The target was phosphoribosylglycinamide formyltransferase from Myxococcota: MSDDLLGRVRAIIEALPETSEKLSHGSPTWWGGKRTFATFHSGSYDEGRPGVWIKLPEGAQEDLIATDPDRFYRPKYLGHKGWVGVRLVPRANWAEVESLLVEGYTTVAPKRALDQLK

The starting binder was an antibody Fv: VH: QVQLVESGGGVVRPGRSLRLSCAASGFTYDSNQNNWVRQAPGKGLEWVAYINNYDGKSYYRDSVKGRFTISRDDSKNTLYLQMNSLRTEDTAVYYCAREYQKEGSPGYEPDPNYVWGLGTTVTVSS VL: DIVMTQSPLSLSVTPGEPASISCRSSQSLDEDDDFVLLDWYLQKPGHSPQLLIYLVPIRQSGVPDRFSGSGSGTEYTLKISRVEAEDVGVYYCMQDGPRSSTFGQGTKLEIK

Backbone model:
Amino acid sequence: MSDDLLGRVRAIIEALPETSEKLSHGSPTWWGGKRTFATFHSGSYDEGRPGVWIKLPEGAQEDLIATDPDRFYRPKYLGHKGWVGVRLVPRANWAEVESLLVEGYTTVAPKRALDQLK
Amino acid sequence: QVQLVESGGGVVRPGRSLRLSCAASGFTYDSNQNNWVRQAPGKGLEWVAYINNYDGKSYYRDSVKGRFTISRDDSKNTLYLQMNSLRTEDTAVYYCAREYQKEGSPGYEPDPNYVWGLGTTVTVSS
Amino acid sequence: DIVMTQSPLSLSVTPGEPASISCRSSQSLDEDDDFVLLDWYLQKPGHSPQLLIYLVPIRQSGVPDRFSGSGSGTEYTLKISRVEAEDVGVYYCMQDGPRSSTFGQGTKLEIK
């Protein structure tokens, strides 16, 4: 198993049009165009467990946590705005992580970027 | 302990070039955010340029685009700012600033220290 | 680029009294984006800037709790509940975006 969790998240996001990455206070953060949709945390906000925080449509955070609170949580600072924390340990479901990252991206990306996905 | 030291400042005429360096010491791991910030005499802080070490992408304030280039030499742990076609309005103290996190320590959280150098003075005058 | 405008540009405060510094953005920072990357820095006389507050209200480790940040939309505020002599310097807000960063002009805080 690869332990390069950040590298796997980056590979997913790099395949999406018009994304950018910048470090924000120790955490890699991604924009789809001009709006943020994801940020990576090495574990300080989740008992040492690395995760990715993802902006999702209204209601999705609650549904995911209710379905699997071992893998999904309400992140600090952004949880009240509907972002979900996705734990990447002990074993991430990378098909699921990819699906969630793409969904977060489509929530924020400009129309011309979304058109490139078609 | 992380320290940043800028160098390469000086007095030059408009249209000339200077290369600023920012040497880092005390780093035990890679930094993912590197910035140049300047402060004109008696004025406030002004962001100049940023480079993301992961993908090498760089960004500039509009007034320096095409004239300034930010770069990094990882083997020397040094950040550079190449300043071409200097103008009098580029006169300032130039600071480098880096945010760092400890690389290769699973479970160790980044200490989001924003480390600033002491600055190097660039004067552009006729 | 987003323009950040601070007011006042200069502030003279009696020790023990509150102070308030505002920072206004040329466009809303949170209308289209949930993640507001707005920070406050203090540059004390003769020193490099230091981070005080990040992501609007979060104090950097070691910053006294008399400092607080708040705001939304185009208006962001740094408050000092009781000014002390060590608080003298120039305060800057900074907005961080995907391709650029922008400082306000700064607010000089002095003691009466």

The site centred on target residues E21 to G26, where both antibody chains converged on K22 and H25. Light-chain CDR-L1 covered a neighbouring target patch that mixed nonpolar L78 and W83 with basic R35, K55 and K81. Numbering runs sequentially along each chain. All structures and binding changes were computed for each variant, not measured. Each candidate was built on the best design so far, called the parent sequence.

The first candidate combined heavy-chain Q101L with light-chain D34G and F35L. The glutamine had grazed target G26, the aspartate had bonded to target K55, K81 and W83, and the phenylalanine had rested against target T29, T36, T39 and L78. Predicted binding under these replacements improved, and all three were kept. Heavy-chain L101 lay against target L23 and G26, plausibly adding nonpolar burial. Light-chain G34 retained only a backbone hydrogen bond to target K81, while light-chain L35 touched target L78 and made a backbone bond to target T36. No single replacement could be credited.

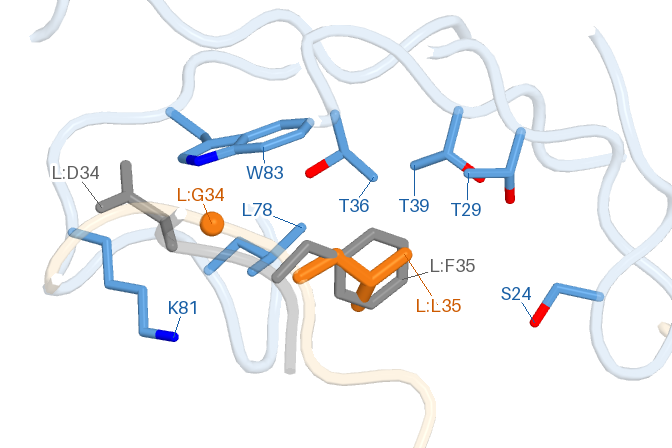
Light-chain F35L and D34G near target T36, L78, K81 and W83, with old side chains gray, new ones orange and target residues blue. Here and below, any dashes link polar atoms that lie close in one sampled model; the text follows the consensus of the predictions, so the two can differ.

Next came light-chain E31D and D33G. The glutamate had formed a salt bridge with target R35, and the aspartate had bonded to target W83 through its backbone. This variant was expected to bind the target better, and it became the parent sequence. Light-chain D31 had no lasting contact, and light-chain G33 kept the backbone bond, which needs no side chain. The contacts did not explain the gain.

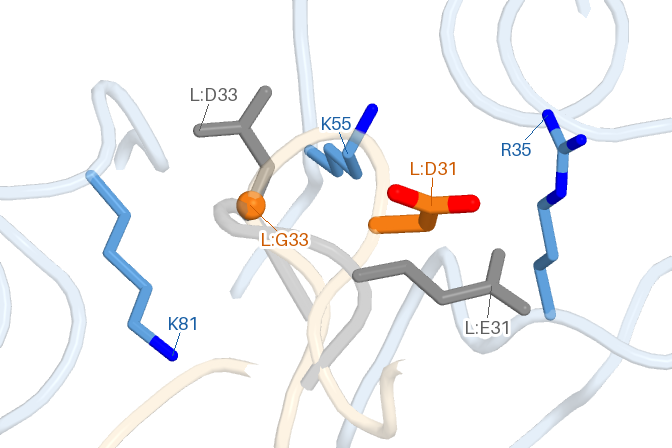
Light-chain D33G and E31D beside target R35, K55 and K81.

Heavy-chain Y50F and E109K altered a tyrosine lying against target K22 and a glutamate hydrogen-bonded to target H41. The candidate was predicted to be on par with the parent sequence and was set aside. The phenylalanine still met target K22, suggesting that the hydroxyl was dispensable, and the new lysine touched target S44.

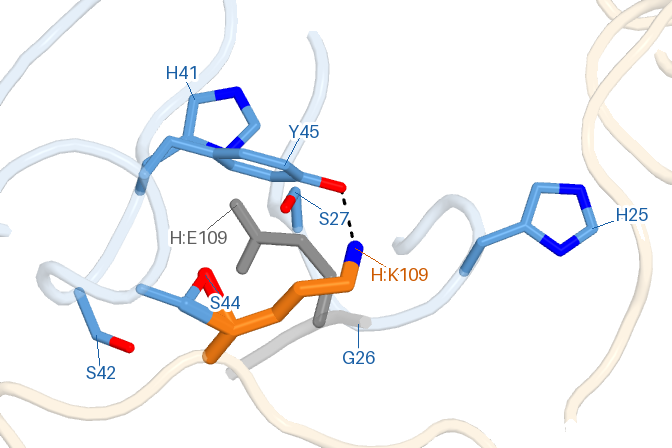
Heavy-chain E109K with target H41, S42 and S44.

Heavy-chain Y54K and E99F followed. The tyrosine had touched target R10 and E21 and bonded to target E14, while the glutamate had hydrogen-bonded to the backbone of target H25 and G26. The pair made modelled binding worse and was dropped. The lysine put a positive charge beside target R10, and the phenylalanine touched target L23, H25 and G26 without those backbone bonds. Either repulsion or lost hydrogen bonding could have been responsible.

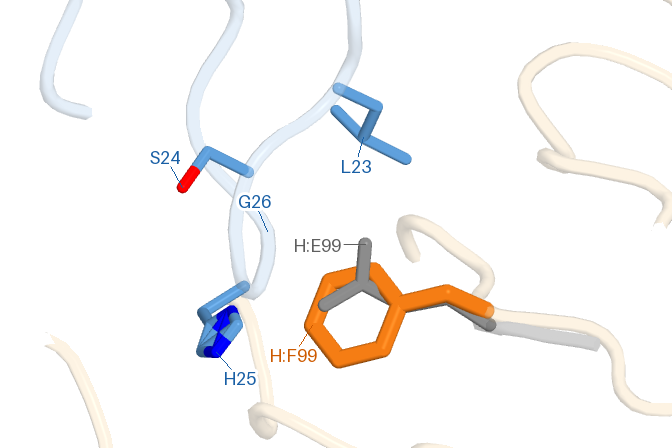
Heavy-chain E99F against target L23, S24, H25 and G26.

The fifth candidate paired heavy-chain E103Y with light-chain L35M. The glutamate had no stable partner, whereas the leucine had sat against target T36, L78 and W83. Computed binding improved, and both replacements were carried forward. The methionine kept those contacts and also reached target T29 and T39, so its longer, flexible side chain may have fitted the patch more fully. The tyrosine only brushed target S42, but heavy-chain Q33, L101 and K102 gained contacts with target L23, L6 and G26 respectively. Either chain could have supplied the benefit.

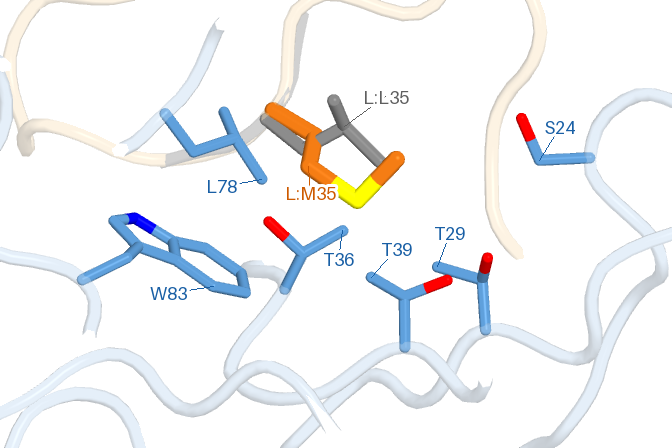
Light-chain L35M among target T29, T36, T39, L78 and W83.

Heavy-chain E99W and L101F were then tried with light-chain L55T. The glutamate had held the backbone of target H25 and G26, heavy-chain L101 had touched target L6 and P28, and light-chain L55 had leaned on target H25. This variant was expected to bind worse and was not kept. The tryptophan lay against target L23 and H25 without the backbone bonds, the phenylalanine met target L23 and G26, and the threonine bonded to target S24. Trading the acid's hydrogen bonds for aromatic bulk was again a plausible cost.

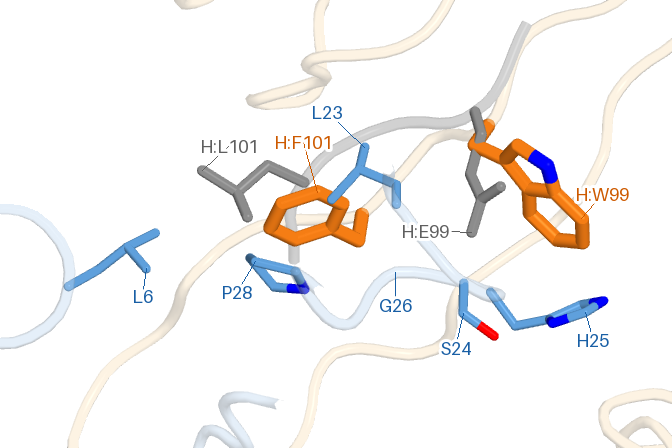
Heavy-chain L101F and E99W near target L6, L23, H25, G26 and P28.

Another candidate carried heavy-chain E99Y and P106T with light-chain G33W. The glutamate had bonded to target H25 and G26, the proline had no regular contact, and the glycine's backbone had bonded to target W83. It was predicted to be a far poorer binder than the parent sequence, which stayed in place. The tyrosine touched target L23 and S24 but lacked the glutamate's bonds. The tryptophan kept the glycine's bond and pressed against target R35 and K55, while light-chain D32 lost its backbone bond to that lysine. Added bulk may have disturbed both loops.

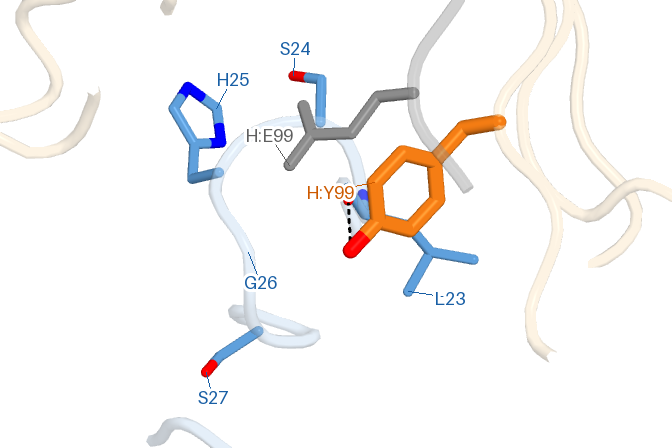
Heavy-chain E99Y beside target L23, S24, H25 and G26.

The eighth candidate joined heavy-chain E109Y to light-chain G33W and L37N. The glutamate had hydrogen-bonded to target S42, the glycine had bonded to target W83, and the leucine had rested on target W31. These replacements made predicted binding far worse and were discarded. The tyrosine scarcely reached target S42, and the asparagine exchanged the nonpolar contact for a bond to target S24. The tryptophan met target K55 and E58, and light-chain D32 again lost its backbone bond. That repetition cast suspicion on light-chain G33W, although it was never tested alone.

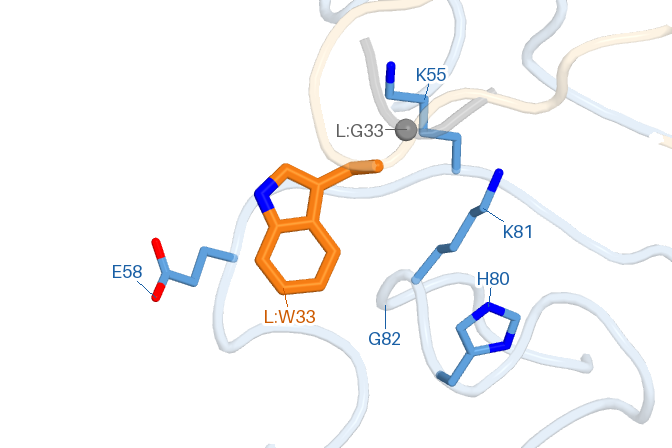
Light-chain G33W with target K55, E58 and K81.

Heavy-chain Y100P and light-chain D32N changed a tyrosine that had skimmed target L23 and G26 and an aspartate salt-bridged to target R35. Modelled binding was roughly preserved, and the parent sequence stood. The proline made similarly faint contacts, and the asparagine kept only a backbone bond to target K55. Light-chain D31 took up a salt bridge with target R35, perhaps compensating for its neighbour.

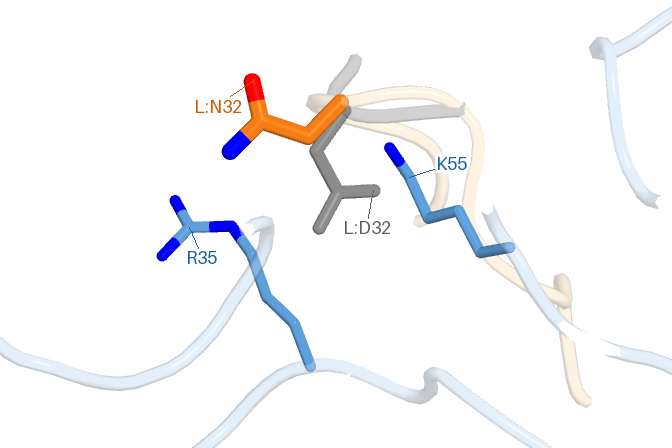
Light-chain D32N near target R35 and K55.

Heavy-chain Q33F came next, with light-chain L37Y and I58L. The glutamine had bonded to the backbone of target L23, the leucine had touched target W31, and the isoleucine had touched target Y77. This variant was expected to bind far worse and was dropped. The phenylalanine could not supply the hydrogen bond, though the new leucine still met target Y77 and the tyrosine spread across target S24, T29, W31 and T36. The missing bond or crowding by the new rings may have outweighed that wider contact.

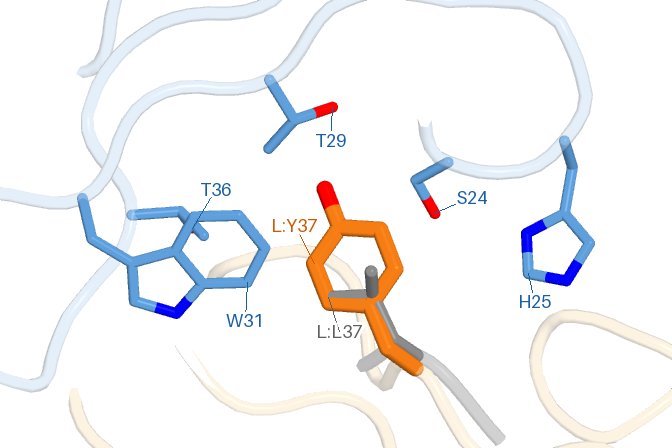
Light-chain L37Y among target S24, T29, W31 and T36.

The eleventh candidate combined heavy-chain N52Q and E99D with light-chain G34D, a return to the starting residue. The asparagine had bonded to the target backbone at E21, the glutamate had done so at H25 and G26, and the glycine had bonded to target K81. It was predicted to be a better binder than the parent sequence and took its place. All those bonds survived, and light-chain D34 added a salt bridge to target R35. That pairing may have helped, but removing the same aspartate had accompanied an earlier gain, so any benefit probably depended on context. Unlike the aromatics, heavy-chain D99 preserved a carboxylate suited to backbone amides.

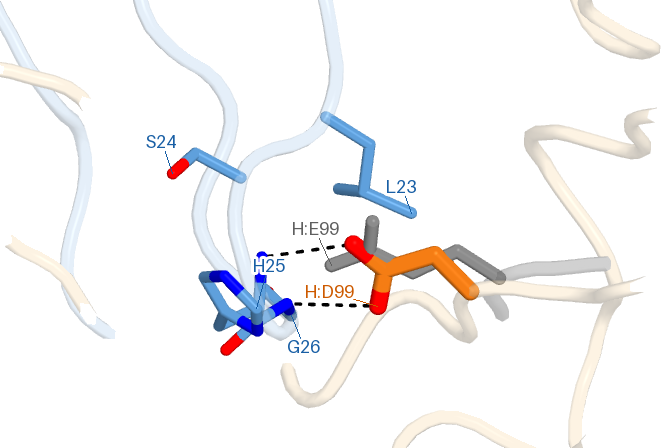
Heavy-chain E99D against target L23, S24, H25 and G26.

Heavy-chain Y54E and light-chain P98Y replaced a tyrosine contacting target R10 and E21 and a proline resting on target W31. Together they made computed binding worse, and neither was retained. The glutamate formed a salt bridge with target R10 but gave up target E21, and the new tyrosine touched target W31 and K34. Heavy-chain K102 also lost its hold on target G26. Both charges at heavy-chain position 54 had now appeared in poorer candidates, suggesting that the tyrosine's ring and hydroxyl mattered more than charge.

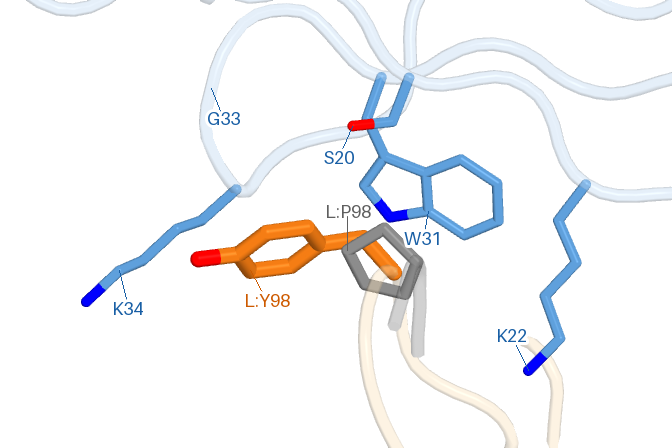
Light-chain P98Y beside target K22, W31 and K34.

Light-chain D31E, D32G and R99Y were tried together. The first aspartate had no persistent contact, the second had a backbone bond to target K55, and the arginine had grazed target S20. Predicted binding was about the same, so the parent sequence remained. The glutamate touched target R35, the glycine's backbone bonded to target R35 and K55, and the tyrosine settled against target S20. These extra contacts apparently brought little net benefit.

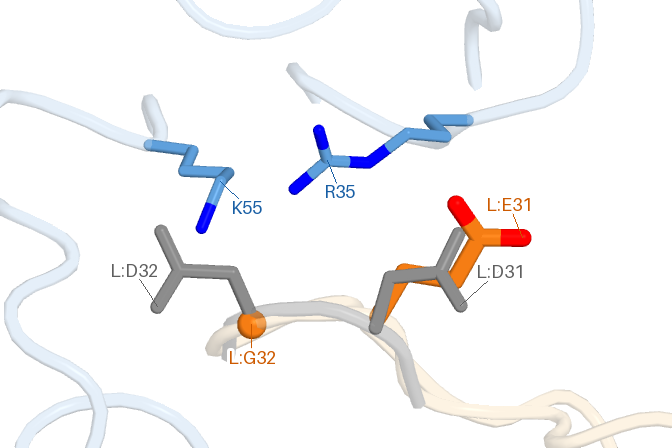
Light-chain D32G and D31E with target R35 and K55.

Heavy-chain Y50I and light-chain D31T changed the tyrosine beside target K22 and an aspartate without a steady partner. This variant was expected to bind much like the parent sequence and was not adopted. The isoleucine only just reached target K22, while the threonine touched target R35. Both positions seemed tolerant, although opposing effects could have cancelled.

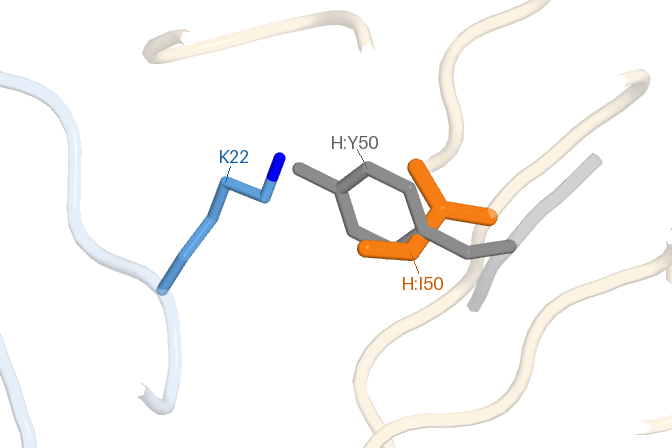
Heavy-chain Y50I next to target K22.

The best design overall was the eleventh candidate, with a confidently modelled interface and far better predicted binding than the start. It carried heavy-chain N52Q, E99D, Q101L and E103Y, plus light-chain E31D, D33G and F35M.

Its sequence was: VH: QVQLVESGGGVVRPGRSLRLSCAASGFTYDSNQNNWVRQAPGKGLEWVAYIQNYDGKSYYRDSVKGRFTISRDDSKNTLYLQMNSLRTEDTAVYYCARDYLKYGSPGYEPDPNYVWGLGTTVTVSS VL: DIVMTQSPLSLSVTPGEPASISCRSSQSLDDDGDMVLLDWYLQKPGHSPQLLIYLVPIRQSGVPDRFSGSGSGTEYTLKISRVEAEDVGVYYCMQDGPRSSTFGQGTKLEIK

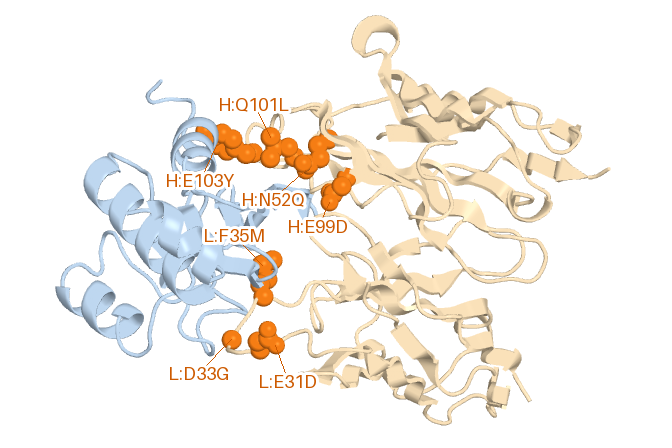
The whole final complex, with the target pale blue, the binder pale orange and side chains that differ from the start as orange spheres.

The predictions favored a binder that hydrogen-bonded to the target backbone at E21, L23, H25 and G26, using amide side chains at heavy-chain positions 52 and 33 and an acid at heavy-chain 99. Around that core, they favored heavy-chain Y54 against target R10 and E21, heavy-chain L101 against target L6, L23 and P28, and heavy-chain Y103, which in the final model lay against target L6, F40, S42 and P50. Light-chain D96 paired with target K22 and light-chain D39 bonded to target H25, though neither was varied.

In light-chain CDR-L1, the preferred pattern was glycine at 33, flexible methionine at 35 and leucine at 37, with nearby acids facing target R35 and K81. Heavy-chain 50 and 100 and light-chain 31 and 32 appeared more forgiving. Since replacements always came in groups, the warnings remained inferences: the predictions argued against aromatics at heavy-chain 99 or 33, either charge at heavy-chain 54, tryptophan at light-chain 33, and asparagine or tyrosine at light-chain 37.